Student: The target is a putative signal transduction protein with CBS domains, from Chromatiaceae.

Target sequence: MRYLNVGELVRSQETISLGPQSSVQEAAELMAAHRVGAIPVVDAGKLVGLFTERDLLNRVVAKRLQPVDVLLSAVMTERPISVEPGVSLVEGLGIMSENGFRHLPVLAENRVLGVLSCRDIPPDYWIMRDHWIAAREKPSLAMR

Starting minibinder: MSEKTRELAERLLKAIEEDDSEFMRPVRESYIRMKKEGYSQKRIMKALLLFVAFVLGLEELVDF

A model of the two together, with the target as the first chain:
Amino acid sequence: MRYLNVGELVRSQETISLGPQSSVQEAAELMAAHRVGAIPVVDAGKLVGLFTERDLLNRVVAKRLQPVDVLLSAVMTERPISVEPGVSLVEGLGIMSENGFRHLPVLAENRVLGVLSCRDIPPDYWIMRDHWIAAREKPSLAMR
Amino acid sequence: MSEKTRELAERLLKAIEEDDSEFMRPVRESYIRMKKEGYSQKRIMKALLLFVAFVLGLEELVDF
Repeated sequence: MRYLNVGELVRSQETISLGPQSSVQEAAELMAAHRVGAIPVVDAGKLVGLFTERDLLNRVVAKRLQPVDVLLSAVMTERPISVEPGVSLVEGLGIMSENGFRHLPVLAENRVLGVLSCRDIPPDYWIMRDHWIAAREKPSLAMR
Repeated sequence: MSEKTRELAERLLKAIEEDDSEFMRPVRESYIRMKKEGYSQKRIMKALLLFVAFVLGLEELVDF
């Protein structure tokens, strides 16, 4: 497997973000232009939210709201679960699958390094996922 | 494993061989690597089906 941790995987990404006062329309355009499914929302250099394709569907389009008229602060996931760059890819995958997230912000000292997408993790790591889940539920079995 | 899950696994294996899409390329590459590492076909297909289902938001259609 080629990557040791989530920080290495996101290191090559273009760092993109928007502020909480940006519109959903701006987020949608940025997602399309960069072919990403999530935009970190940053205020004063700190991660304050995450806005995803799922949020766009469920909180904007399905609600018949106009993206140009909606601020990210109104529809983003506030204080999203995030990880430090030293977290392993298997652990990152476990967090995403356990919580139903397809995206996981990676922070170093509260600064966004990137956003891990489940598509970015090599599918090989899914063979390791069952071991990681079992180890969390029964820690004494983790080394067996 | 449900009959539907078994059918999905069979369709995935066929797609690994035949589908040249950008989505399937990493799946095929992982299949080849895991075969070379000696994992059983059953473990490989379970892992890859879970990956595809999760990425597509279809986890509830798969039953292991």

All structures and outcomes here are computed predictions, with no experimental measurements behind them.

Would F51I+F54T be expected to hurt how this binder sticks to the target?

Tutor: Yes, it's predicted to hurt badly. In the parent's third helix, Phe51 rests on target Pro123 and Trp126, while Phe54 touches target Met96, Ser97, Arg102, Cys118 and Trp126. The variant has no reliable pose. Smaller side chains probably cannot replace those rings, though their separate effects are unclear.

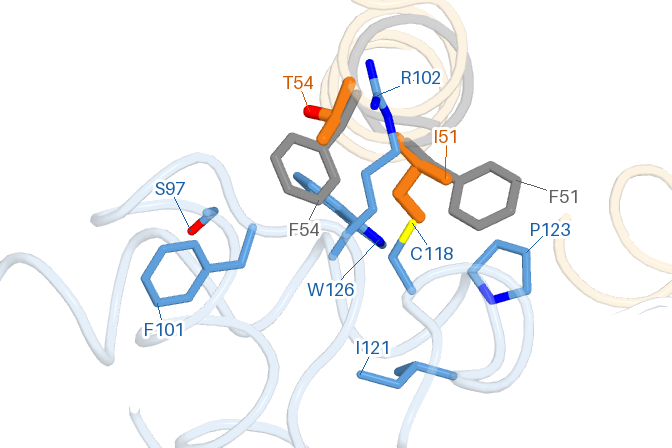
F51I+F54T is overlaid on the parent's pose near target Arg102, Pro123 and Trp126, with old side chains gray, new ones orange and target residues blue. The close-ups each come from a single predicted structure, whose polar contacts are dashed; only those that persist from model to model count as bonds in the text.

Student: What does F54L alone do to the predicted strength of the complex?

Tutor: It weakens it greatly, and again the binder cannot be placed with confidence. Leucine is still hydrophobic, which suggests that this site needs the size or flat shape of phenylalanine.

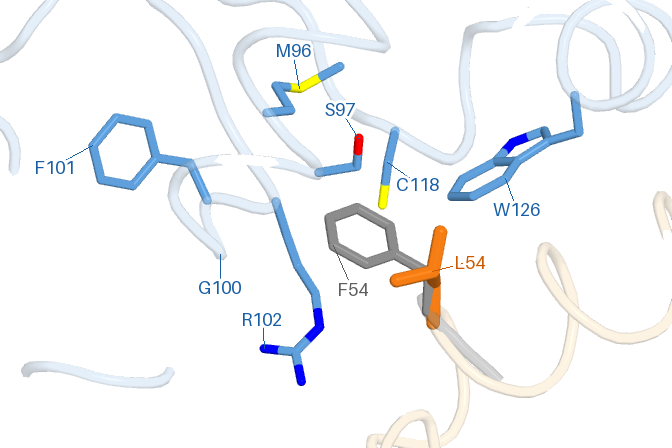
F54L is overlaid on the parent's pose beside target Met96, Arg102, Cys118 and Trp126.

Student: Does P26Q+Y39N strengthen the binder's modelled hold?

Tutor: No, predicted binding gets weaker. The parent's Pro26, in helix 2, lies against target Pro123, and its loop residue Tyr39 against target Ile127. Polar amides may suit these nonpolar partners poorly, but the variant's pose is too uncertain to tell.

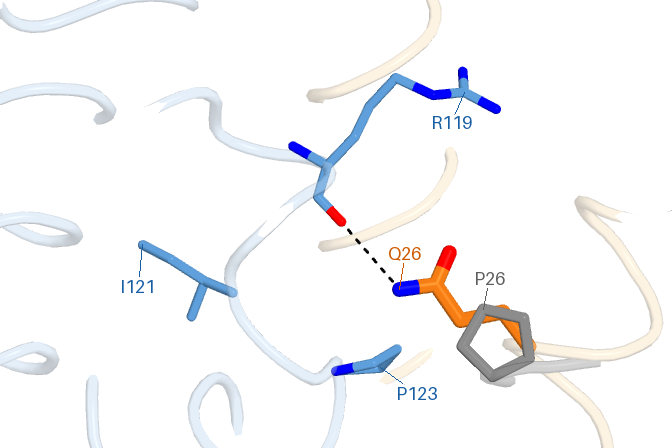
P26Q is shown with target Arg119, Ile121 and Pro123.

Student: Pick the word for the V55R variant's predicted binding: stronger or weaker?

Tutor: Neither; about equal, so the parent stays. Binder Val55, in helix 3, contacts target Cys118 and Arg119 and has a backbone hydrogen bond to target Arg102. Arginine only grazes Arg119, and the pose shifts. Binder Phe54 loses some contacts, but new ones may compensate, including a salt bridge from binder Glu60 to target Arg102.

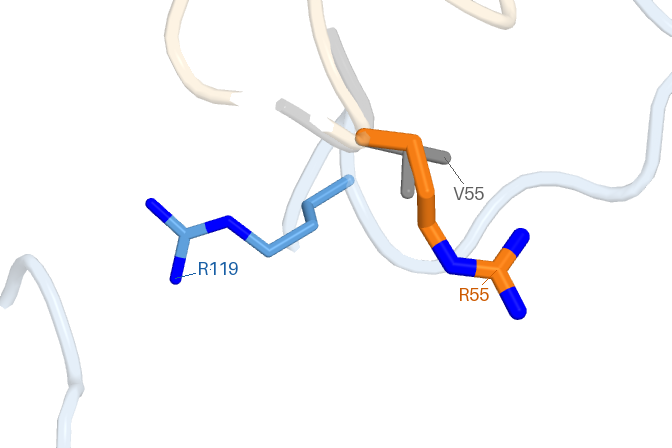
V55R appears beside target Arg119, with the parent overlaid on the new pose.

Student: Would R43F hurt predicted binding?

Tutor: Yes, it's expected to hurt. Either side chain at this helix 3 position only brushes target Ile127, so the contacts don't explain the loss.

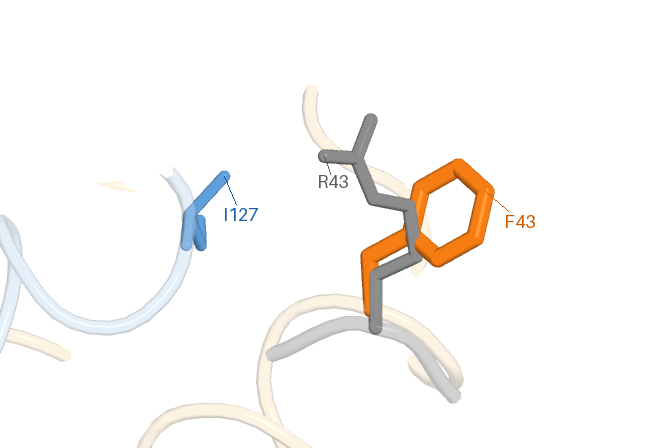
R43F is shown next to target Ile127.

Student: What does E37Q+L50Q do to the complex's modelled strength?

Tutor: It strengthens it, and this variant becomes the parent. Binder position 37, in helix 2, has no stable target contact before or after. In helix 3, Gln50 leans on target Trp126 as Leu50 did. Glutamine may preserve packing while offering a polar tip near target Asp130, but neither substitution can be credited alone.

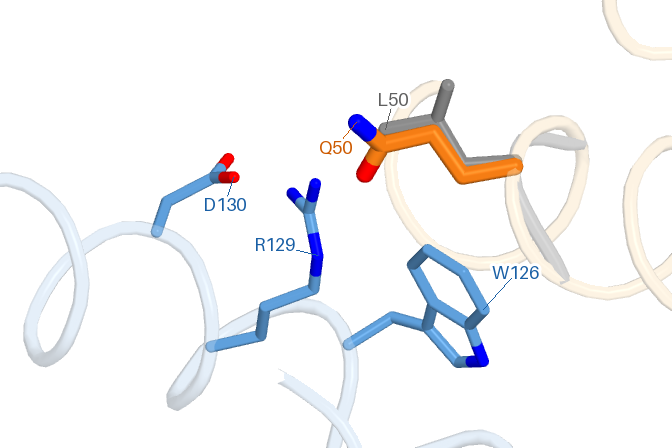
L50Q is shown with target Trp126, Arg129 and Asp130.

Student: Does P26M strengthen the predicted hold on the target?

Tutor: No, binding is expected to weaken. Binder Pro26 only skims target Pro123 in this parent, whereas methionine reaches target Pro122. Meanwhile, binder Ala47 and Phe54 lose some packing, and binder Arg33 approaches the like-charged target Arg2. Those costs may outweigh the added contacts.

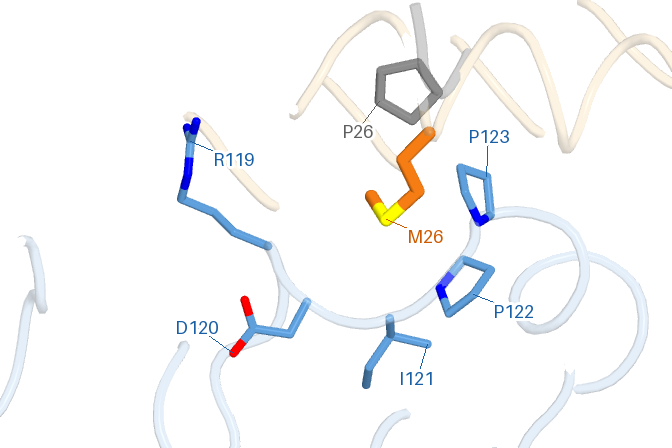
P26M is shown along the target stretch from Arg119 to Pro123.

Student: Is predicted binding stronger or weaker with A47K?

Tutor: Much weaker. Binder Ala47, in helix 3, sits against target Trp126 and Ile127, and with lysine no dependable pose emerges. A long, charged side chain probably doesn't fit where a methyl group meets a nonpolar surface.

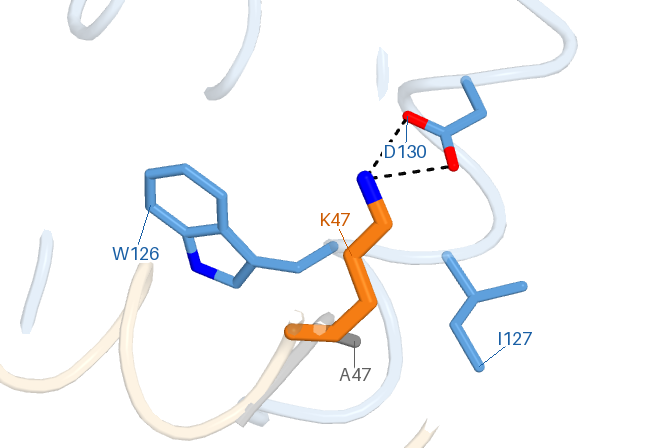
A47K is shown with target Trp126, Ile127 and Asp130.

Student: Would F54L+E59N hurt how the binder is predicted to stick?

Tutor: Yes, it should hurt. The binder adopts a different pose, where Leu54 touches target Leu93 instead of the broad patch that Phe54 covers. Binder loop position 59 has no lasting contact either way. Given F54L's earlier result, the missing ring is the likely cause.

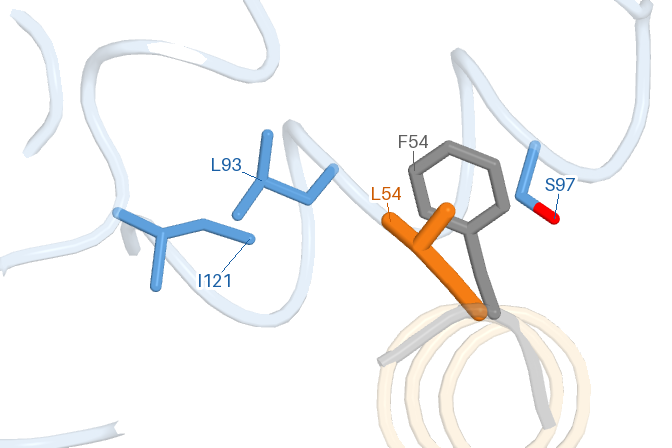
F54L appears near target Leu93, Ser97 and Ile121, with the parent overlaid on the new pose.

Student: What does F51W do to the predicted strength of the complex?

Tutor: It strengthens it, so Trp51 is carried forward. It keeps phenylalanine's packing against target Pro123 and Trp126 and adds a hydrogen bond to the backbone of target Ile121. Tryptophan's ring NH is a donor that phenylalanine lacks, which plausibly explains the gain. Nearby, binder Leu48 picks up target Pro123, while binder Ala47 loses target Trp126.

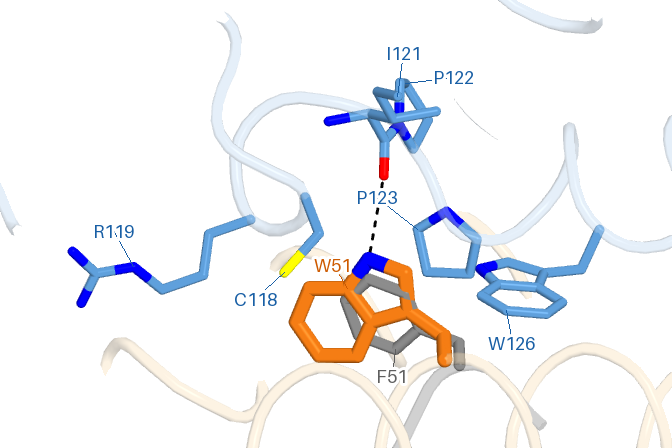
F51W is shown with target Ile121, Pro123 and Trp126.

Student: Does K4E+F64Y strengthen the modelled hold?

Tutor: No, predicted binding gets weaker. Neither binder position 4, in helix 1, nor 64, at the chain's end, steadily touches the target before or after. The contacts leave this result unexplained.

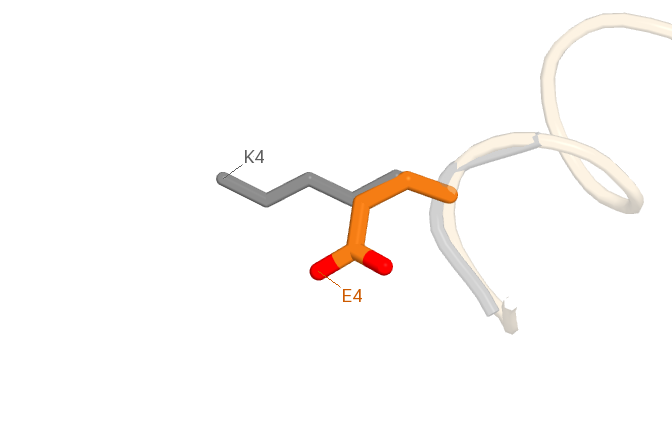
K4E is shown with no target residue close enough to draw.

Student: Which word fits predicted binding with D63N: stronger or weaker?

Tutor: Neither; about equal. This binder loop residue makes no steady target contact in either form, so its charge seems unimportant. The parent stays.

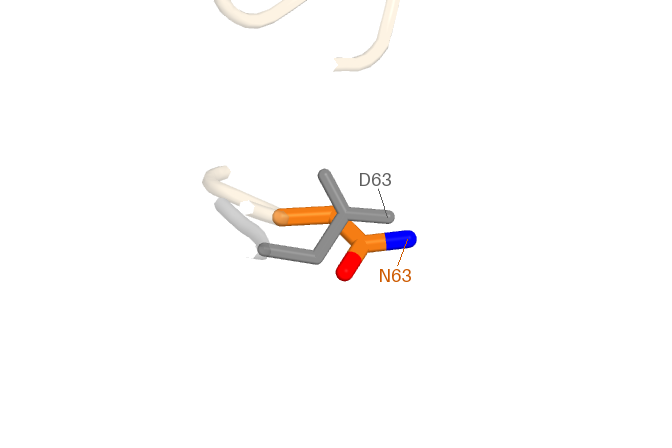
D63N is shown without any target residue in drawing range.

Student: Would E22D hurt predicted binding?

Tutor: No, likely no real effect, and it isn't kept. It shortens a helix 2 side chain while preserving the charge, and neither version consistently engages the target.

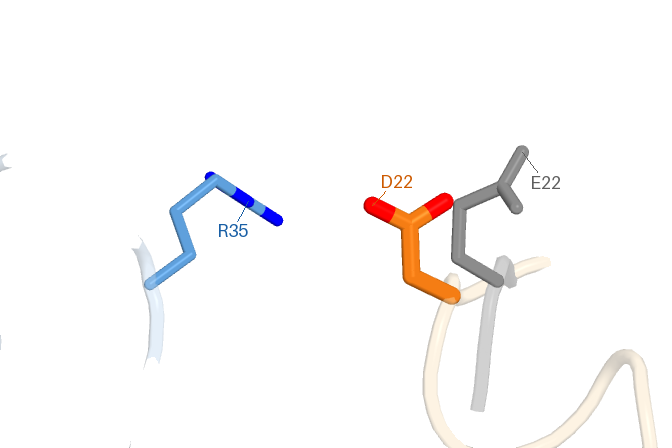
E22D is shown with target Arg35.

Student: What does P26M+D63N do to the complex's computed strength?

Tutor: It weakens it sharply. Binder Met26 again meets target Pro122, and position 63 still has no steady partner. The salt bridge to target Asp130 passes from binder Lys46 to Arg43, and binder Ser30 and Gln50 gain contacts. Since D63N alone changes little, suspicion falls on methionine or the combination, but the contacts don't account for so large a drop.

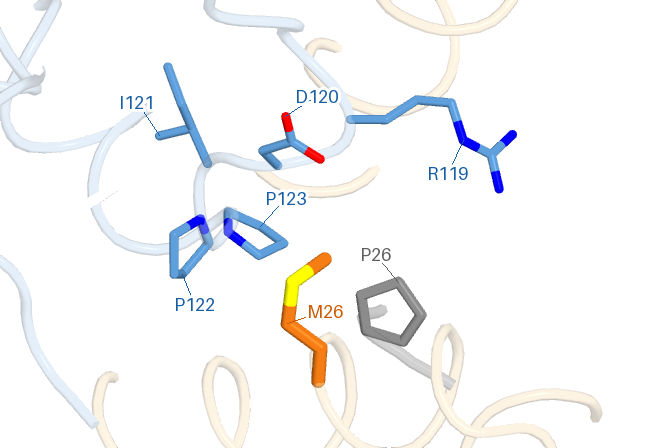
P26M is shown beside target Ile121, Pro122 and Pro123.

Student: Does L49V strengthen the binder's predicted grip?

Tutor: No, modelled binding stays roughly where it was, and the parent is retained. Although position 49 belongs to the binder's third helix, neither leucine nor valine there holds a target contact.

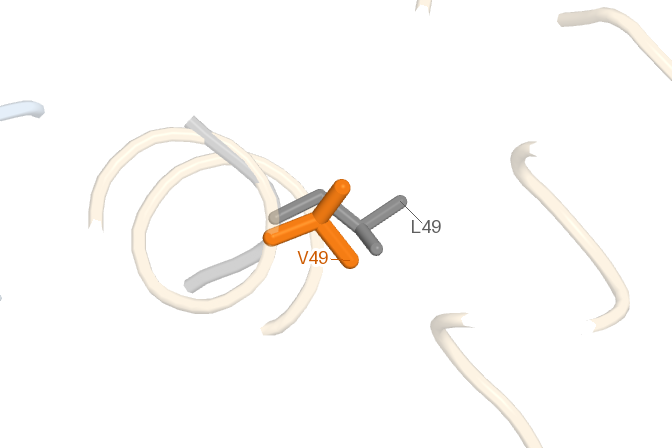
L49V is shown with no target residue near enough to include.

Student: Stronger or weaker for V62I's predicted binding?

Tutor: Neither; about equal, so it isn't adopted. This binder loop position has no persistent target contact with either side chain. Binder Ala47 regains target Trp126, without evident benefit.

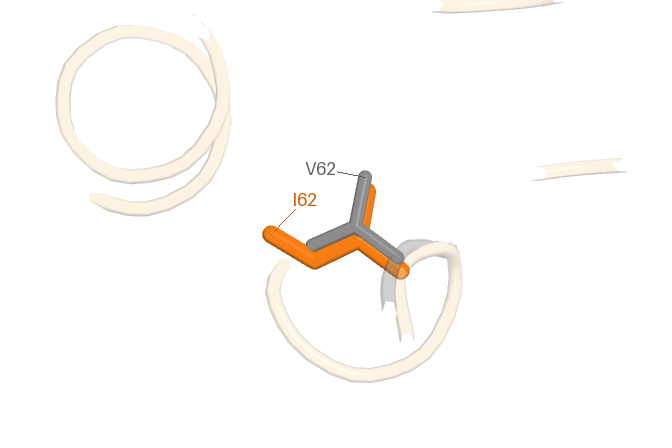
V62I is shown with no target residue within drawing distance.

Student: Would F23E+P26M be expected to hurt how the binder sticks?

Tutor: No, it's predicted to help, actually, and this becomes the parent. In helix 2, Phe23 has no steady target partner, but Glu23 forms a salt bridge with target Arg119. Binder Met26 replaces proline's glancing contact by lying along target Asp120, Ile121 and Pro122. Binder Val27 also gains target Pro123, and binder Arg43 engages target Ile127 and Asp130. The other Met26 variants fare worse, so the Glu23 salt bridge may seat the helix where methionine becomes useful. Without F23E alone, that remains an inference.

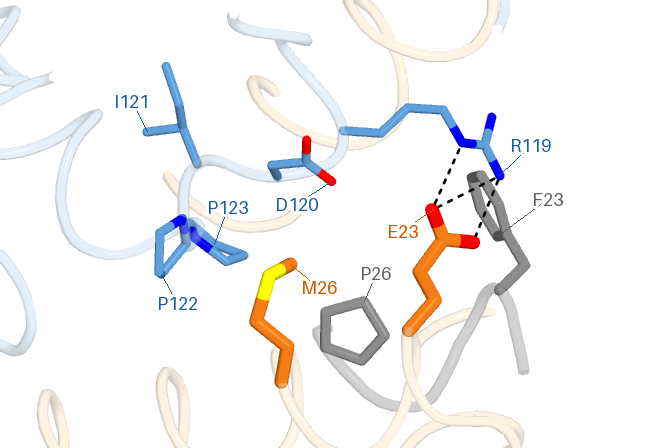
F23E+P26M is shown with target Arg119, Asp120, Ile121 and Pro122.

Student: What does R33L+M34L do to the predicted strength of the complex?

Tutor: It weakens it. In helix 2, binder Arg33 forms a salt bridge with target Asp124, whereas Leu33 only grazes target Asp124 and Arg2. Binder Leu34 keeps methionine's contacts with target Asp124 and Ile127. The lost charge pair is the likelier cause, though the substitutions aren't separated.

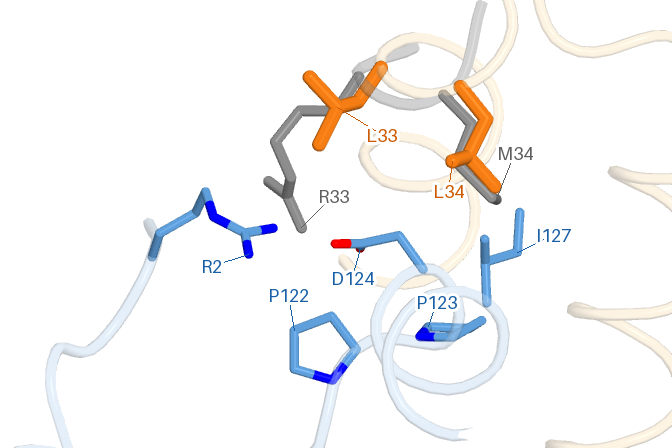
R33L+M34L is shown with target Arg2, Asp124 and Ile127.

Student: Which design comes out best overall?

Tutor: The one carrying F23E+P26M+E37Q+L50Q+F51W. It is predicted to bind far better than the starting design, with a confidently modelled interface.

Final sequence: MSEKTRELAERLLKAIEEDDSEEMRMVRESYIRMKKQGYSQKRIMKALLQWVAFVLGLEELVDF

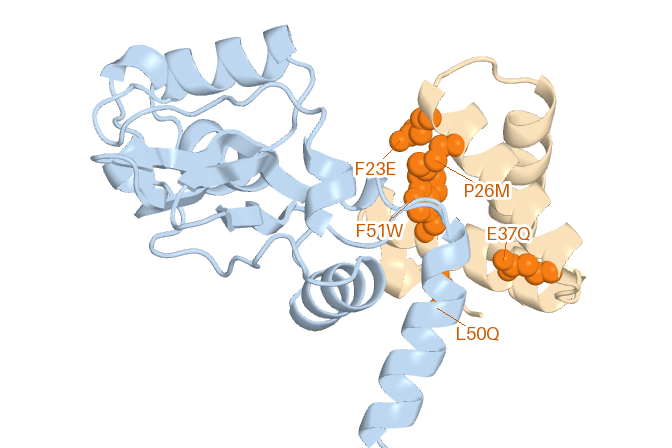
The whole final complex shows the target in pale blue and the binder in pale orange, with side chains that differ from the start as orange spheres.

Student: What does this target want from a binder?

Tutor: The predictions favor an aromatic core on binder helix 3. Phe54 covers target Met96, Ser97, Cys118 and Trp126, while Trp51 packs against target Pro123 and Trp126 and hydrogen bonds to the target's Ile121 backbone. Beside them, they favor a small Ala47 against target Ile127. Binder Gln50, introduced together with Gln37, touches target Trp126 and hydrogen bonds to target Asp130 in the final model.

Around that core, they favor complementary charges: binder Glu23 for target Arg119, binder Arg33 for target Asp124, and binder Arg43 and Lys46 for target Asp130. Binder Met34 and Tyr39 supply packing against target Ile127, and binder Met26 is favored only in company with Glu23.

Conservative substitutions at binder positions 22, 49, 62 and 63 make little predicted difference. The predictions argue against shrinking the aromatic core, putting a long charged residue at 47, trading the arginines at 33 or 43 for hydrophobic residues, or introducing Met26 without Glu23.